A minibinder for a bacterial PIN domain protein

The target was a bacterial PIN domain-containing protein: MSYLLDTHVFLWALSNPDRIRSEIRALILNPLYPVFISAISAVEISIKQTLGKLQAPNNLEQEIEKRGFQTLALEYRHGARLRHLPNHHQDPFDRLLLAQALEESLTLITHDKKLTSYSAKVLLT

The starting design was a minibinder of 73 residues: MRITVEVVEREENGSIYYVLIIEKTDDNGESLNYFEMRVSSKEPAELLARIVLDYLKDYGQTVEYRYRKEVVN

Here is the predicted structure of the unmutated complex.
Amino acid sequence: MSYLLDTHVFLWALSNPDRIRSEIRALILNPLYPVFISAISAVEISIKQTLGKLQAPNNLEQEIEKRGFQTLALEYRHGARLRHLPNHHQDPFDRLLLAQALEESLTLITHDKKLTSYSAKVLLT
Amino acid sequence: MRITVEVVEREENGSIYYVLIIEKTDDNGESLNYFEMRVSSKEPAELLARIVLDYLKDYGQTVEYRYRKEVVN
Repeated sequence: MSYLLDTHVFLWALSNPDRIRSEIRALILNPLYPVFISAISAVEISIKQTLGKLQAPNNLEQEIEKRGFQTLALEYRHGARLRHLPNHHQDPFDRLLLAQALEESLTLITHDKKLTSYSAKVLLT
Repeated sequence: MRITVEVVEREENGSIYYVLIIEKTDDNGESLNYFEMRVSSKEPAELLARIVLDYLKDYGQTVEYRYRKEVVN
């Protein structure tokens, strides 16, 4: 079982891990389960820092490595998958993260309850 | 204040890759925030750029999109 963290859950893992449910914290700390952080999250964090809406460490790649997480690049097929998702008024970063998770057969861990309606491969925390 | 979103096609040693650049500058041209990320192909780079542009425009920002090519020797 492999996991993709949404941007918010990733930032909690860095700064406020107690906000992540304890059973989900145990999953993402287990070295048998690959945990991915998307390039999409790096872009989202950058934009929100640029707008002054978010504080995050400058060295995200180092923070990912420290926790045994892996980076996940955005590929053409992830964008192609987006066409098959309903076009609702949702955060565009979350939509692309969900498309990526579906295409890569990852379980998306999110705080956003609305995403659970898209797939059984969404784990709410 | 000005935000630019740029997709750069870079040729290096016969290989082509793409870089997404997002930069905020003040009225004097000084960089206030800079982000870049290598992307393996054009379409995902352009997709991310479009998402970023739309997001910034929805938040009332003035943004400029640029595409350019460069060769690194």

The site centered on a target helix presenting Val43, Ser46, Ile47, Thr50 and Leu51, along with the stretch from Leu74 to Tyr76 and a nonpolar patch of Pro92, Phe93 and Leu96. The binder covered it with two strands and a helix.

All structures and outcomes here were inferred from computer predictions, not measured. Each design was made from, and compared with, the best one so far, called the parent.

The first design, with arginine in place of Met37 and valine in place of Glu43, ranked far worse. On the binder's third strand, methionine had rested on the target's Ala39 and Val43; arginine left them for a salt bridge with target Glu61. Valine, in the helix, stayed against target Tyr76, while binder Leu47 lost target Leu96. Lost nonpolar packing was a plausible cause, though neither mutation was tested alone.

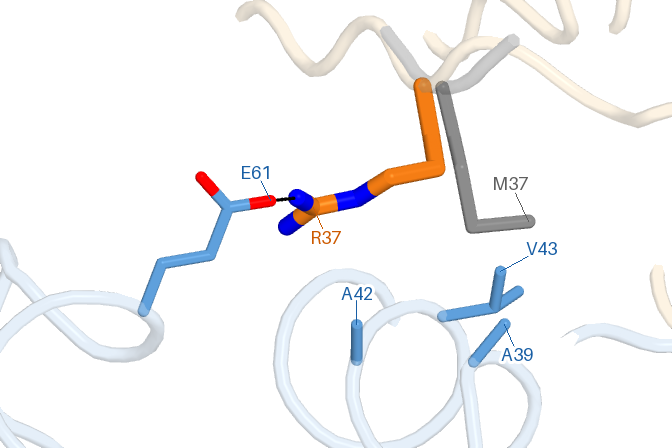
Arginine in place of Met37, with the old side chain in gray, the new one in orange, and target Ala39, Val43 and Glu61 in blue. Dashes in these pictures mark polar contacts in a single prediction; the text goes by what most predictions agree on, which may be fewer bonds.

Leucine in place of Ile22, on the second strand, ranked better and was carried forward. Isoleucine had touched the target's Ile47, and leucine reached its Ser46 as well. The two side chains are equal in size, so moving the branch farther from the backbone probably improved the fit.

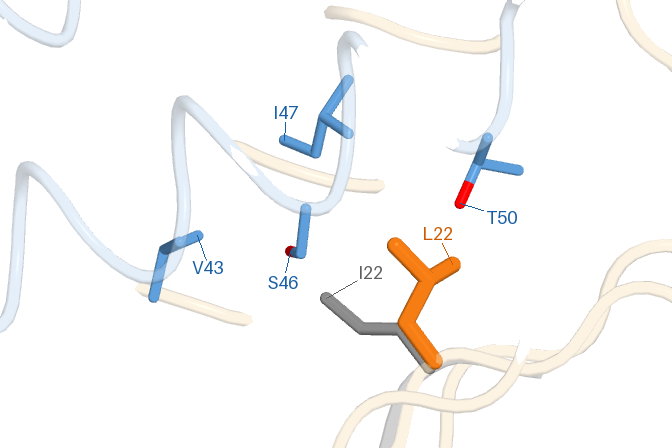
Leucine in place of Ile22, beside target Ser46 and Ile47.

With arginine in place of Asn33, the design ranked far worse. This third-strand asparagine had hydrogen bonded to the target's Thr50, whereas arginine found no lasting partner. Binder Tyr34 moved against that threonine, but binder Leu22 and Lys24 both lost packing. Arginine was perhaps too long for such a close polar contact.

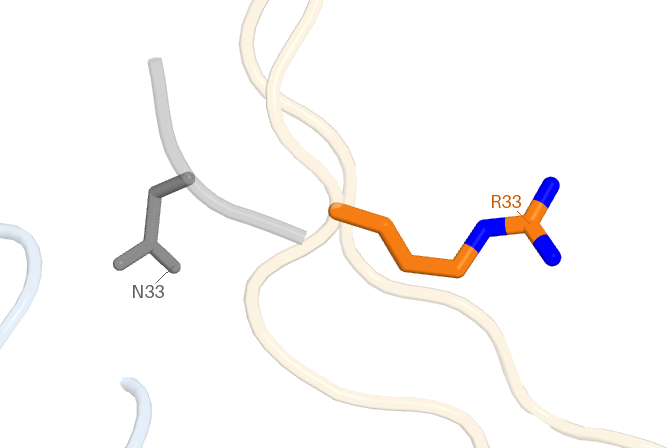
Arginine in place of Asn33, with the old binder overlaid on the new pose.

Arginine in place of Phe35, on the same strand, ranked far worse. The ring had covered the target's Ala42, Val43 and Ser46, while arginine lay along its Ser46 and Gln49. A flexible, charged side chain appeared to be a poor substitute over the nonpolar alanine and valine.

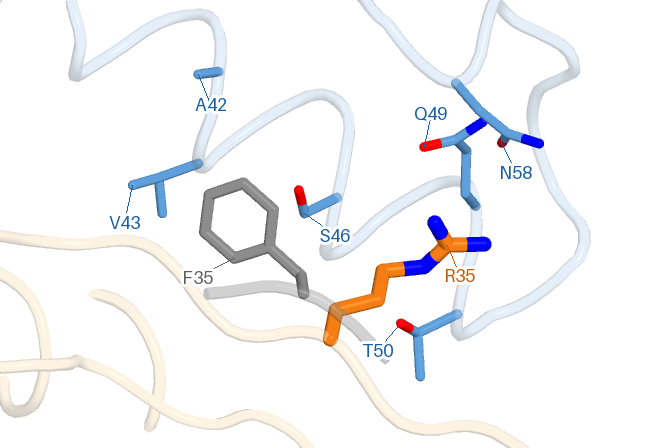
Arginine in place of Phe35, near target Ala42, Val43, Ser46 and Gln49.

Two helix mutations, glutamine in place of Glu43 and valine in place of Ile51, left the ranking about the same and were not kept. Glutamine still met the target's Tyr76, and valine still reached its Pro92, Phe93 and Leu96. Binder Ser40 gained a hydrogen bond to target Glu75. With packing preserved, the lost charge and methyl group seemed to matter little.

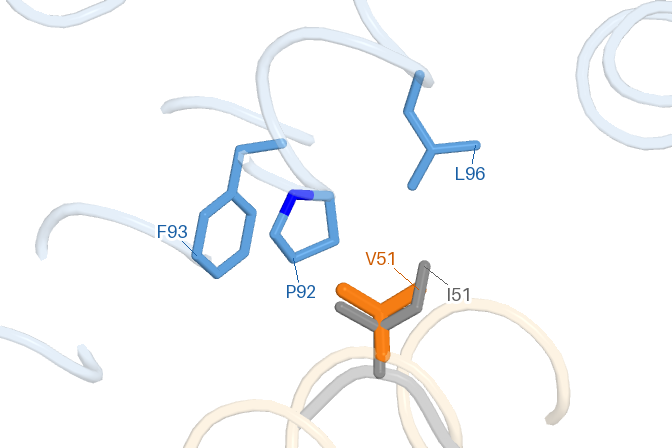
Valine in place of Ile51, with target Pro92, Phe93 and Leu96.

Next came isoleucine in place of Tyr55, which ranked far worse. From the binder's helix, tyrosine had spanned the target's Ile47, Leu51 and Phe93 and hydrogen bonded to its Lys53. Isoleucine touched target Ile47, Pro92 and Phe93 but missed the leucine and lysine. Bridging these parts of the site probably took the reach of a large ring.

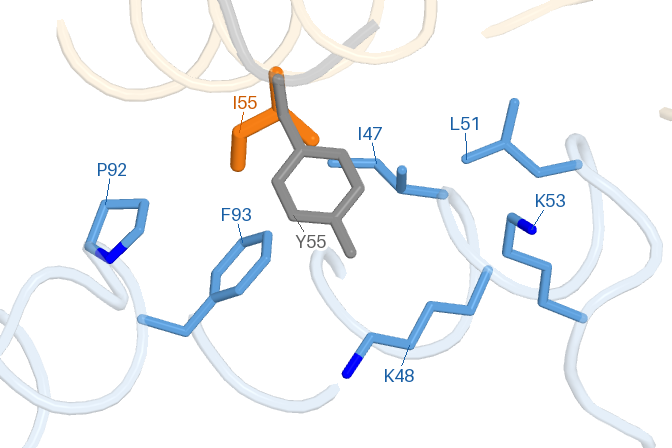
Isoleucine in place of Tyr55, among target Ile47, Leu51, Lys53 and Phe93.

Glutamine in place of Leu22 ranked worse. It kept leucine's contact with the target's Ile47 and even added hydrogen bonds to target Ser46 and Thr50. An amide must shed water to enter an interface, and the new bonds may not have repaid that cost.

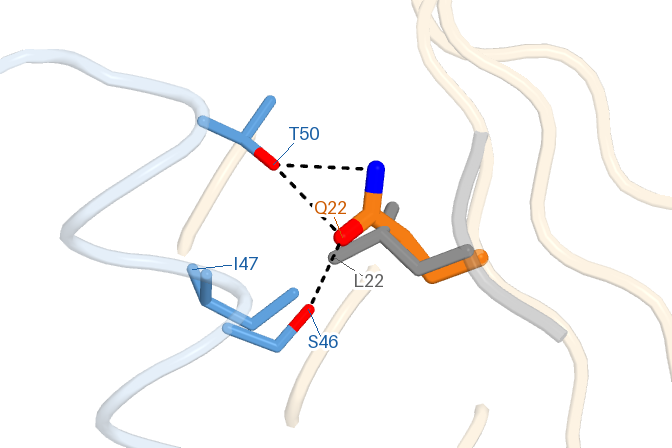
Glutamine in place of Leu22, beside target Ser46, Ile47 and Thr50.

A design with methionine in place of Phe35 ranked far worse. Methionine held on to the target's Val43 and Ser46 but missed its Ala42. Together with the arginine result, this suggested that the position needed the broad, rigid face of a ring as well as nonpolar character.

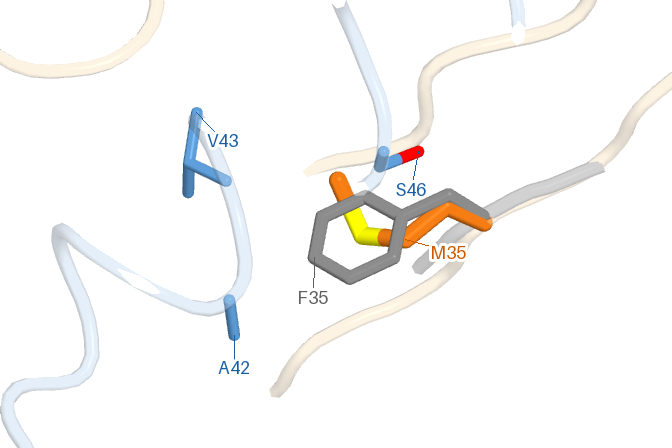
Methionine in place of Phe35, with target Ala42, Val43 and Ser46.

Combining lysine in place of Ile3 with isoleucine in place of Leu47 gave a far worse ranking. On the first strand, both old and new residues only grazed the target's Thr50. In the helix, isoleucine traded target Leu96 for Gly79, and binder Leu22 and Phe35 each lost some packing. The binder may have sat differently, but the blame could not be assigned to either mutation.

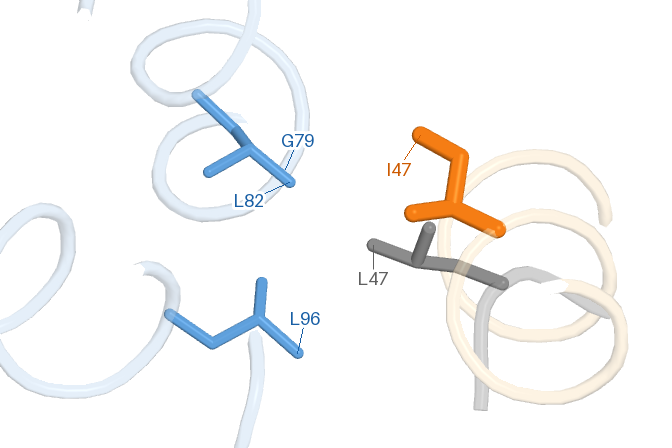
Isoleucine in place of Leu47, near target Gly79, Leu82 and Leu96.

Serine in place of Asn33, together with phenylalanine in place of Tyr59, ranked worse. The shorter serine hardly reached the target's Thr50, and asparagine's hydrogen bond was gone. In the helix, phenylalanine stayed on target Lys53 but lost tyrosine's contact with target Leu51. Either loss could have contributed.

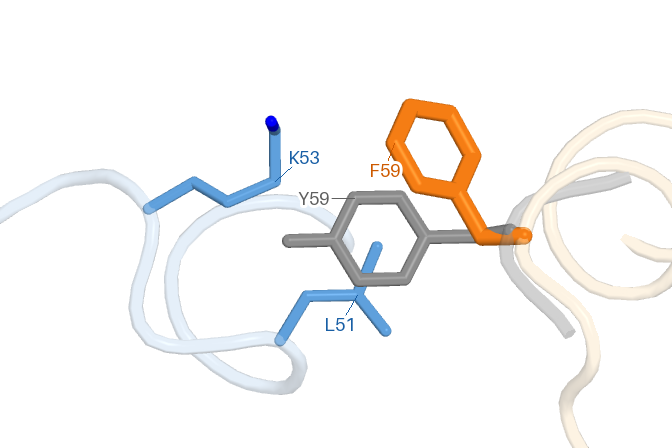
Phenylalanine in place of Tyr59, beside target Leu51 and Lys53.

Alanine in place of Val52 ranked better, and this design became the parent. Both side chains touched the target's Ile47 from the helix, and the only added contact was between binder Ile3 and target Thr50, so the contacts explained little. Alanine favors helices more than valine does, and its smaller size may also have eased crowding.

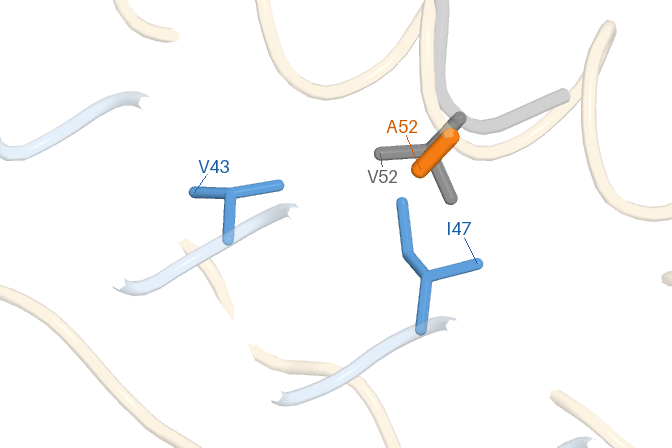
Alanine in place of Val52, with target Val43 and Ile47.

The design carrying isoleucine in place of Leu47 and methionine in place of Leu48 ranked worse. Methionine kept leucine's contacts with the target's Val43 and Leu74, but isoleucine shifted from target Leu96 to Leu74, and binder Met37 came off target Val43. Both designs with this isoleucine had thus lost the same contact, a hint that leucine's shape fitted better, although each carried a second mutation.

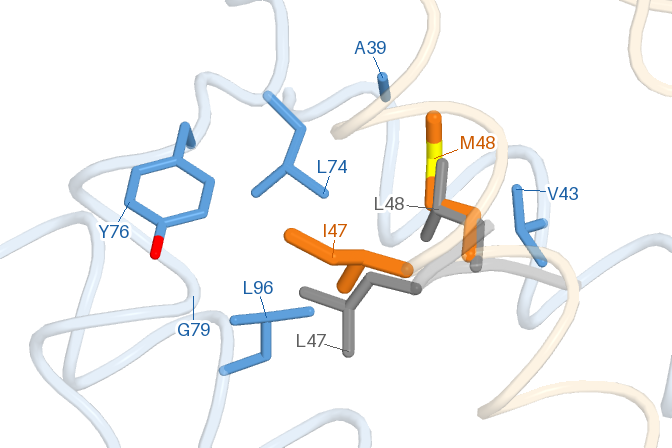
Methionine in place of Leu48 and isoleucine in place of Leu47, near target Val43, Leu74 and Leu96.

Valine in place of Pro44 made little difference to the ranking, so the parent stayed. Near the start of the helix, valine lay against the target's Leu74, Glu75 and Tyr76, as proline had. Some contacts shifted elsewhere, but either compact nonpolar residue seemed to serve.

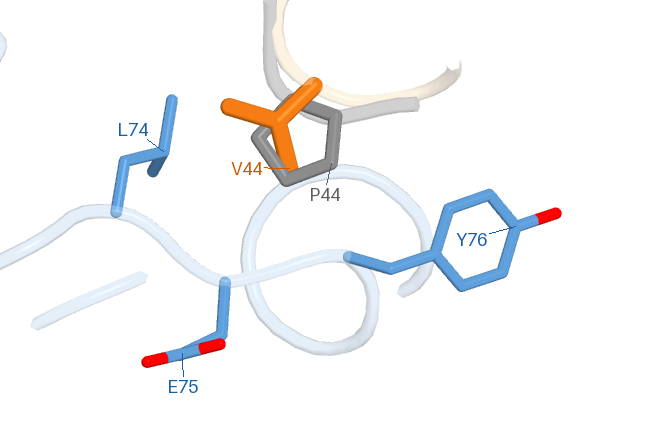
Valine in place of Pro44, with target Leu74, Glu75 and Tyr76.

With leucine in place of Lys24 and aspartate in place of Pro44, the ranking was far worse. On the second strand, leucine still touched the target's Thr50 but could not make lysine's hydrogen bond to its backbone. Aspartate largely withdrew from target Leu74, Glu75 and Tyr76, perhaps repelled by the glutamate. The two effects could not be separated.

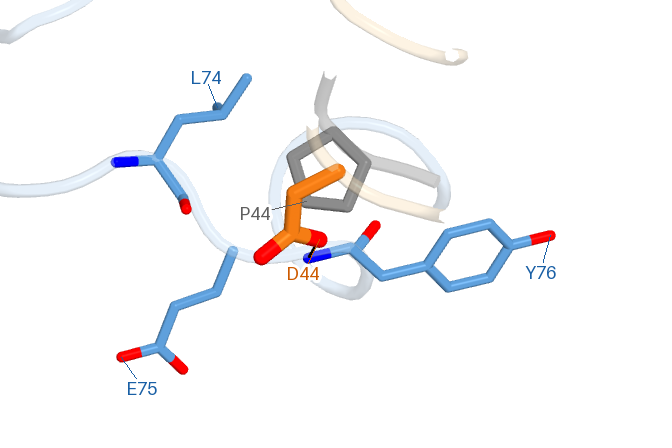
Aspartate in place of Pro44, with target Leu74, Glu75 and Tyr76.

Isoleucine in place of Lys24, paired with glutamine in place of Leu56, ranked far worse. The binder could not be placed reliably, so its new contacts were unknown. In the parent, lysine had bonded to the backbone of target Thr50, and the helix leucine had covered target Ile47 and Leu51. Removing that hydrogen bond donor, or making a nonpolar contact polar, might each have done harm.

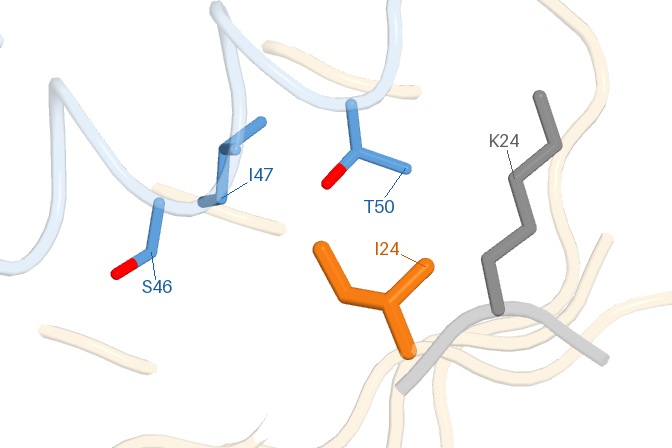
Isoleucine in place of Lys24, with target Ser46, Ile47 and Thr50.

Valine in place of Leu22 and leucine in place of Glu43 together ranked worse. Leucine met the target's Tyr76 as glutamate had, while valine kept target Ile47 but fell short of Ser46. That agreed with the earlier preference for leucine over isoleucine at binder position 22, though the second mutation left room for doubt.

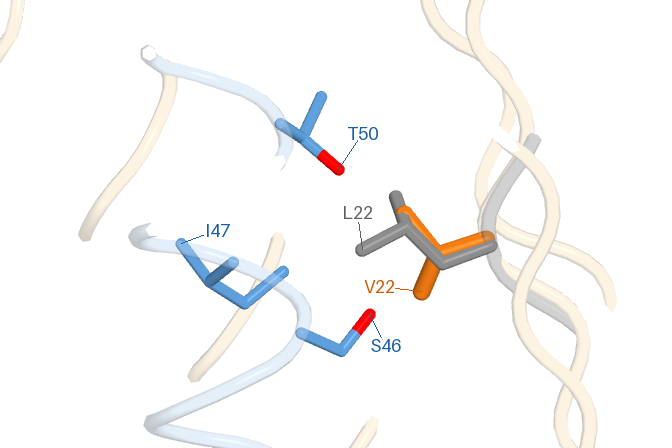
Valine in place of Leu22, beside target Ser46, Ile47 and Thr50.

Glutamate in place of Tyr59 ranked about level with the parent and was not adopted. Tyrosine had leaned on the target's Leu51 and Lys53; glutamate kept the leucine contact and formed a salt bridge with the lysine. Binder Tyr55 meanwhile lost its hydrogen bond to that lysine, so one polar interaction may simply have replaced another.

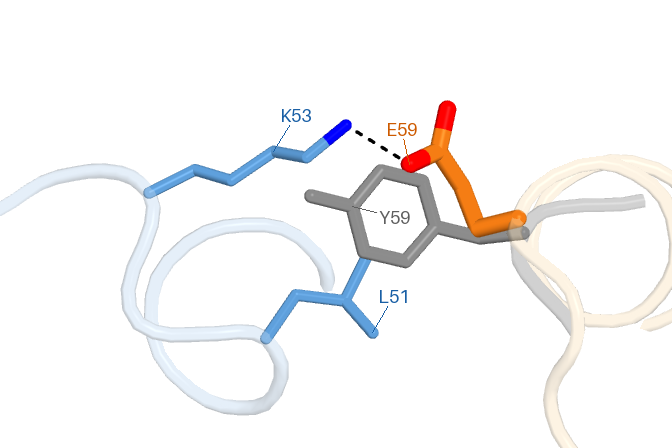
Glutamate in place of Tyr59, beside target Leu51 and Lys53.

A design with phenylalanine in place of Leu20 and histidine in place of Asn33 ranked better, and both mutations were kept. On the second strand, phenylalanine packed against the target's Val43, which leucine had only brushed. Histidine exchanged asparagine's hydrogen bond to target Thr50 for bonds to the side chain and backbone of target Ser46, and it rested on target Gln49. Binder Tyr55 again lost its hydrogen bond, which therefore looked dispensable. The gain could have come from either mutation or both.

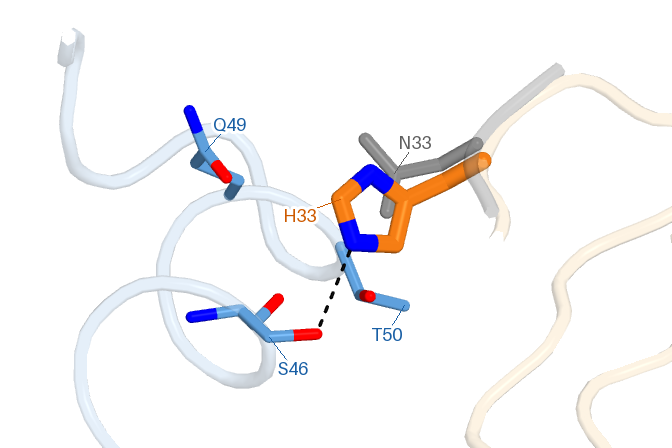
Histidine in place of Asn33, near target Ser46, Gln49 and Thr50.

That design was the best overall, combining Phe20, Leu22, His33 and Ala52. It ranked far better than the start, and its interface was predicted with confidence. Its sequence was: MRITVEVVEREENGSIYYVFILEKTDDNGESLHYFEMRVSSKEPAELLARIALDYLKDYGQTVEYRYRKEVVN

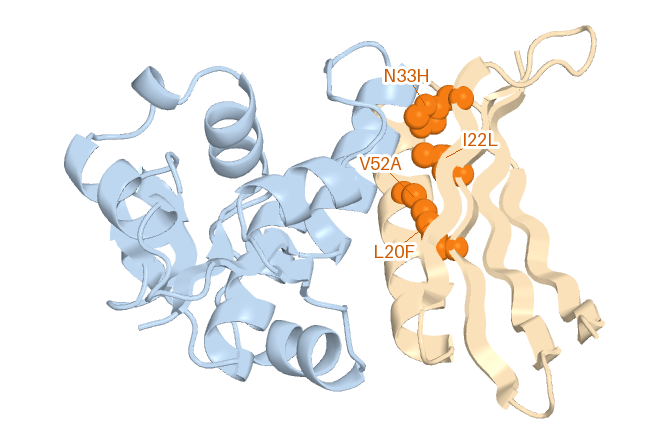
The final complex, with the target in pale blue, the binder in pale orange, and side chains that differ from the start as orange spheres.

The predictions favored a binder that covered the target's Val43, Ile47 and Leu51 with closely fitting nonpolar side chains. The clearest preferences on the binder were for the aromatic Phe35 and Tyr55, leucine at position 22 and a small alanine at 52. Paired mutations gave weaker support to its nonpolar Phe20, Met37, Leu47, Leu48 and Leu56. Near target Ser46 and Thr50, the favored designs made hydrogen bonds from binder Lys24 and a medium-sized polar residue at position 33, histidine in the best case. The binder had some freedom elsewhere, accepting glutamine at 43, valine at 44 or 51, and glutamate at 59.

The predictions argued against removing the binder's rings at 35 and 55, against arginine at 33 and glutamine at 22, and, less certainly, against charge at 37 or 44 and isoleucine at 47. No design that traded a nonpolar side chain for a new hydrogen bond or salt bridge ranked better than its parent.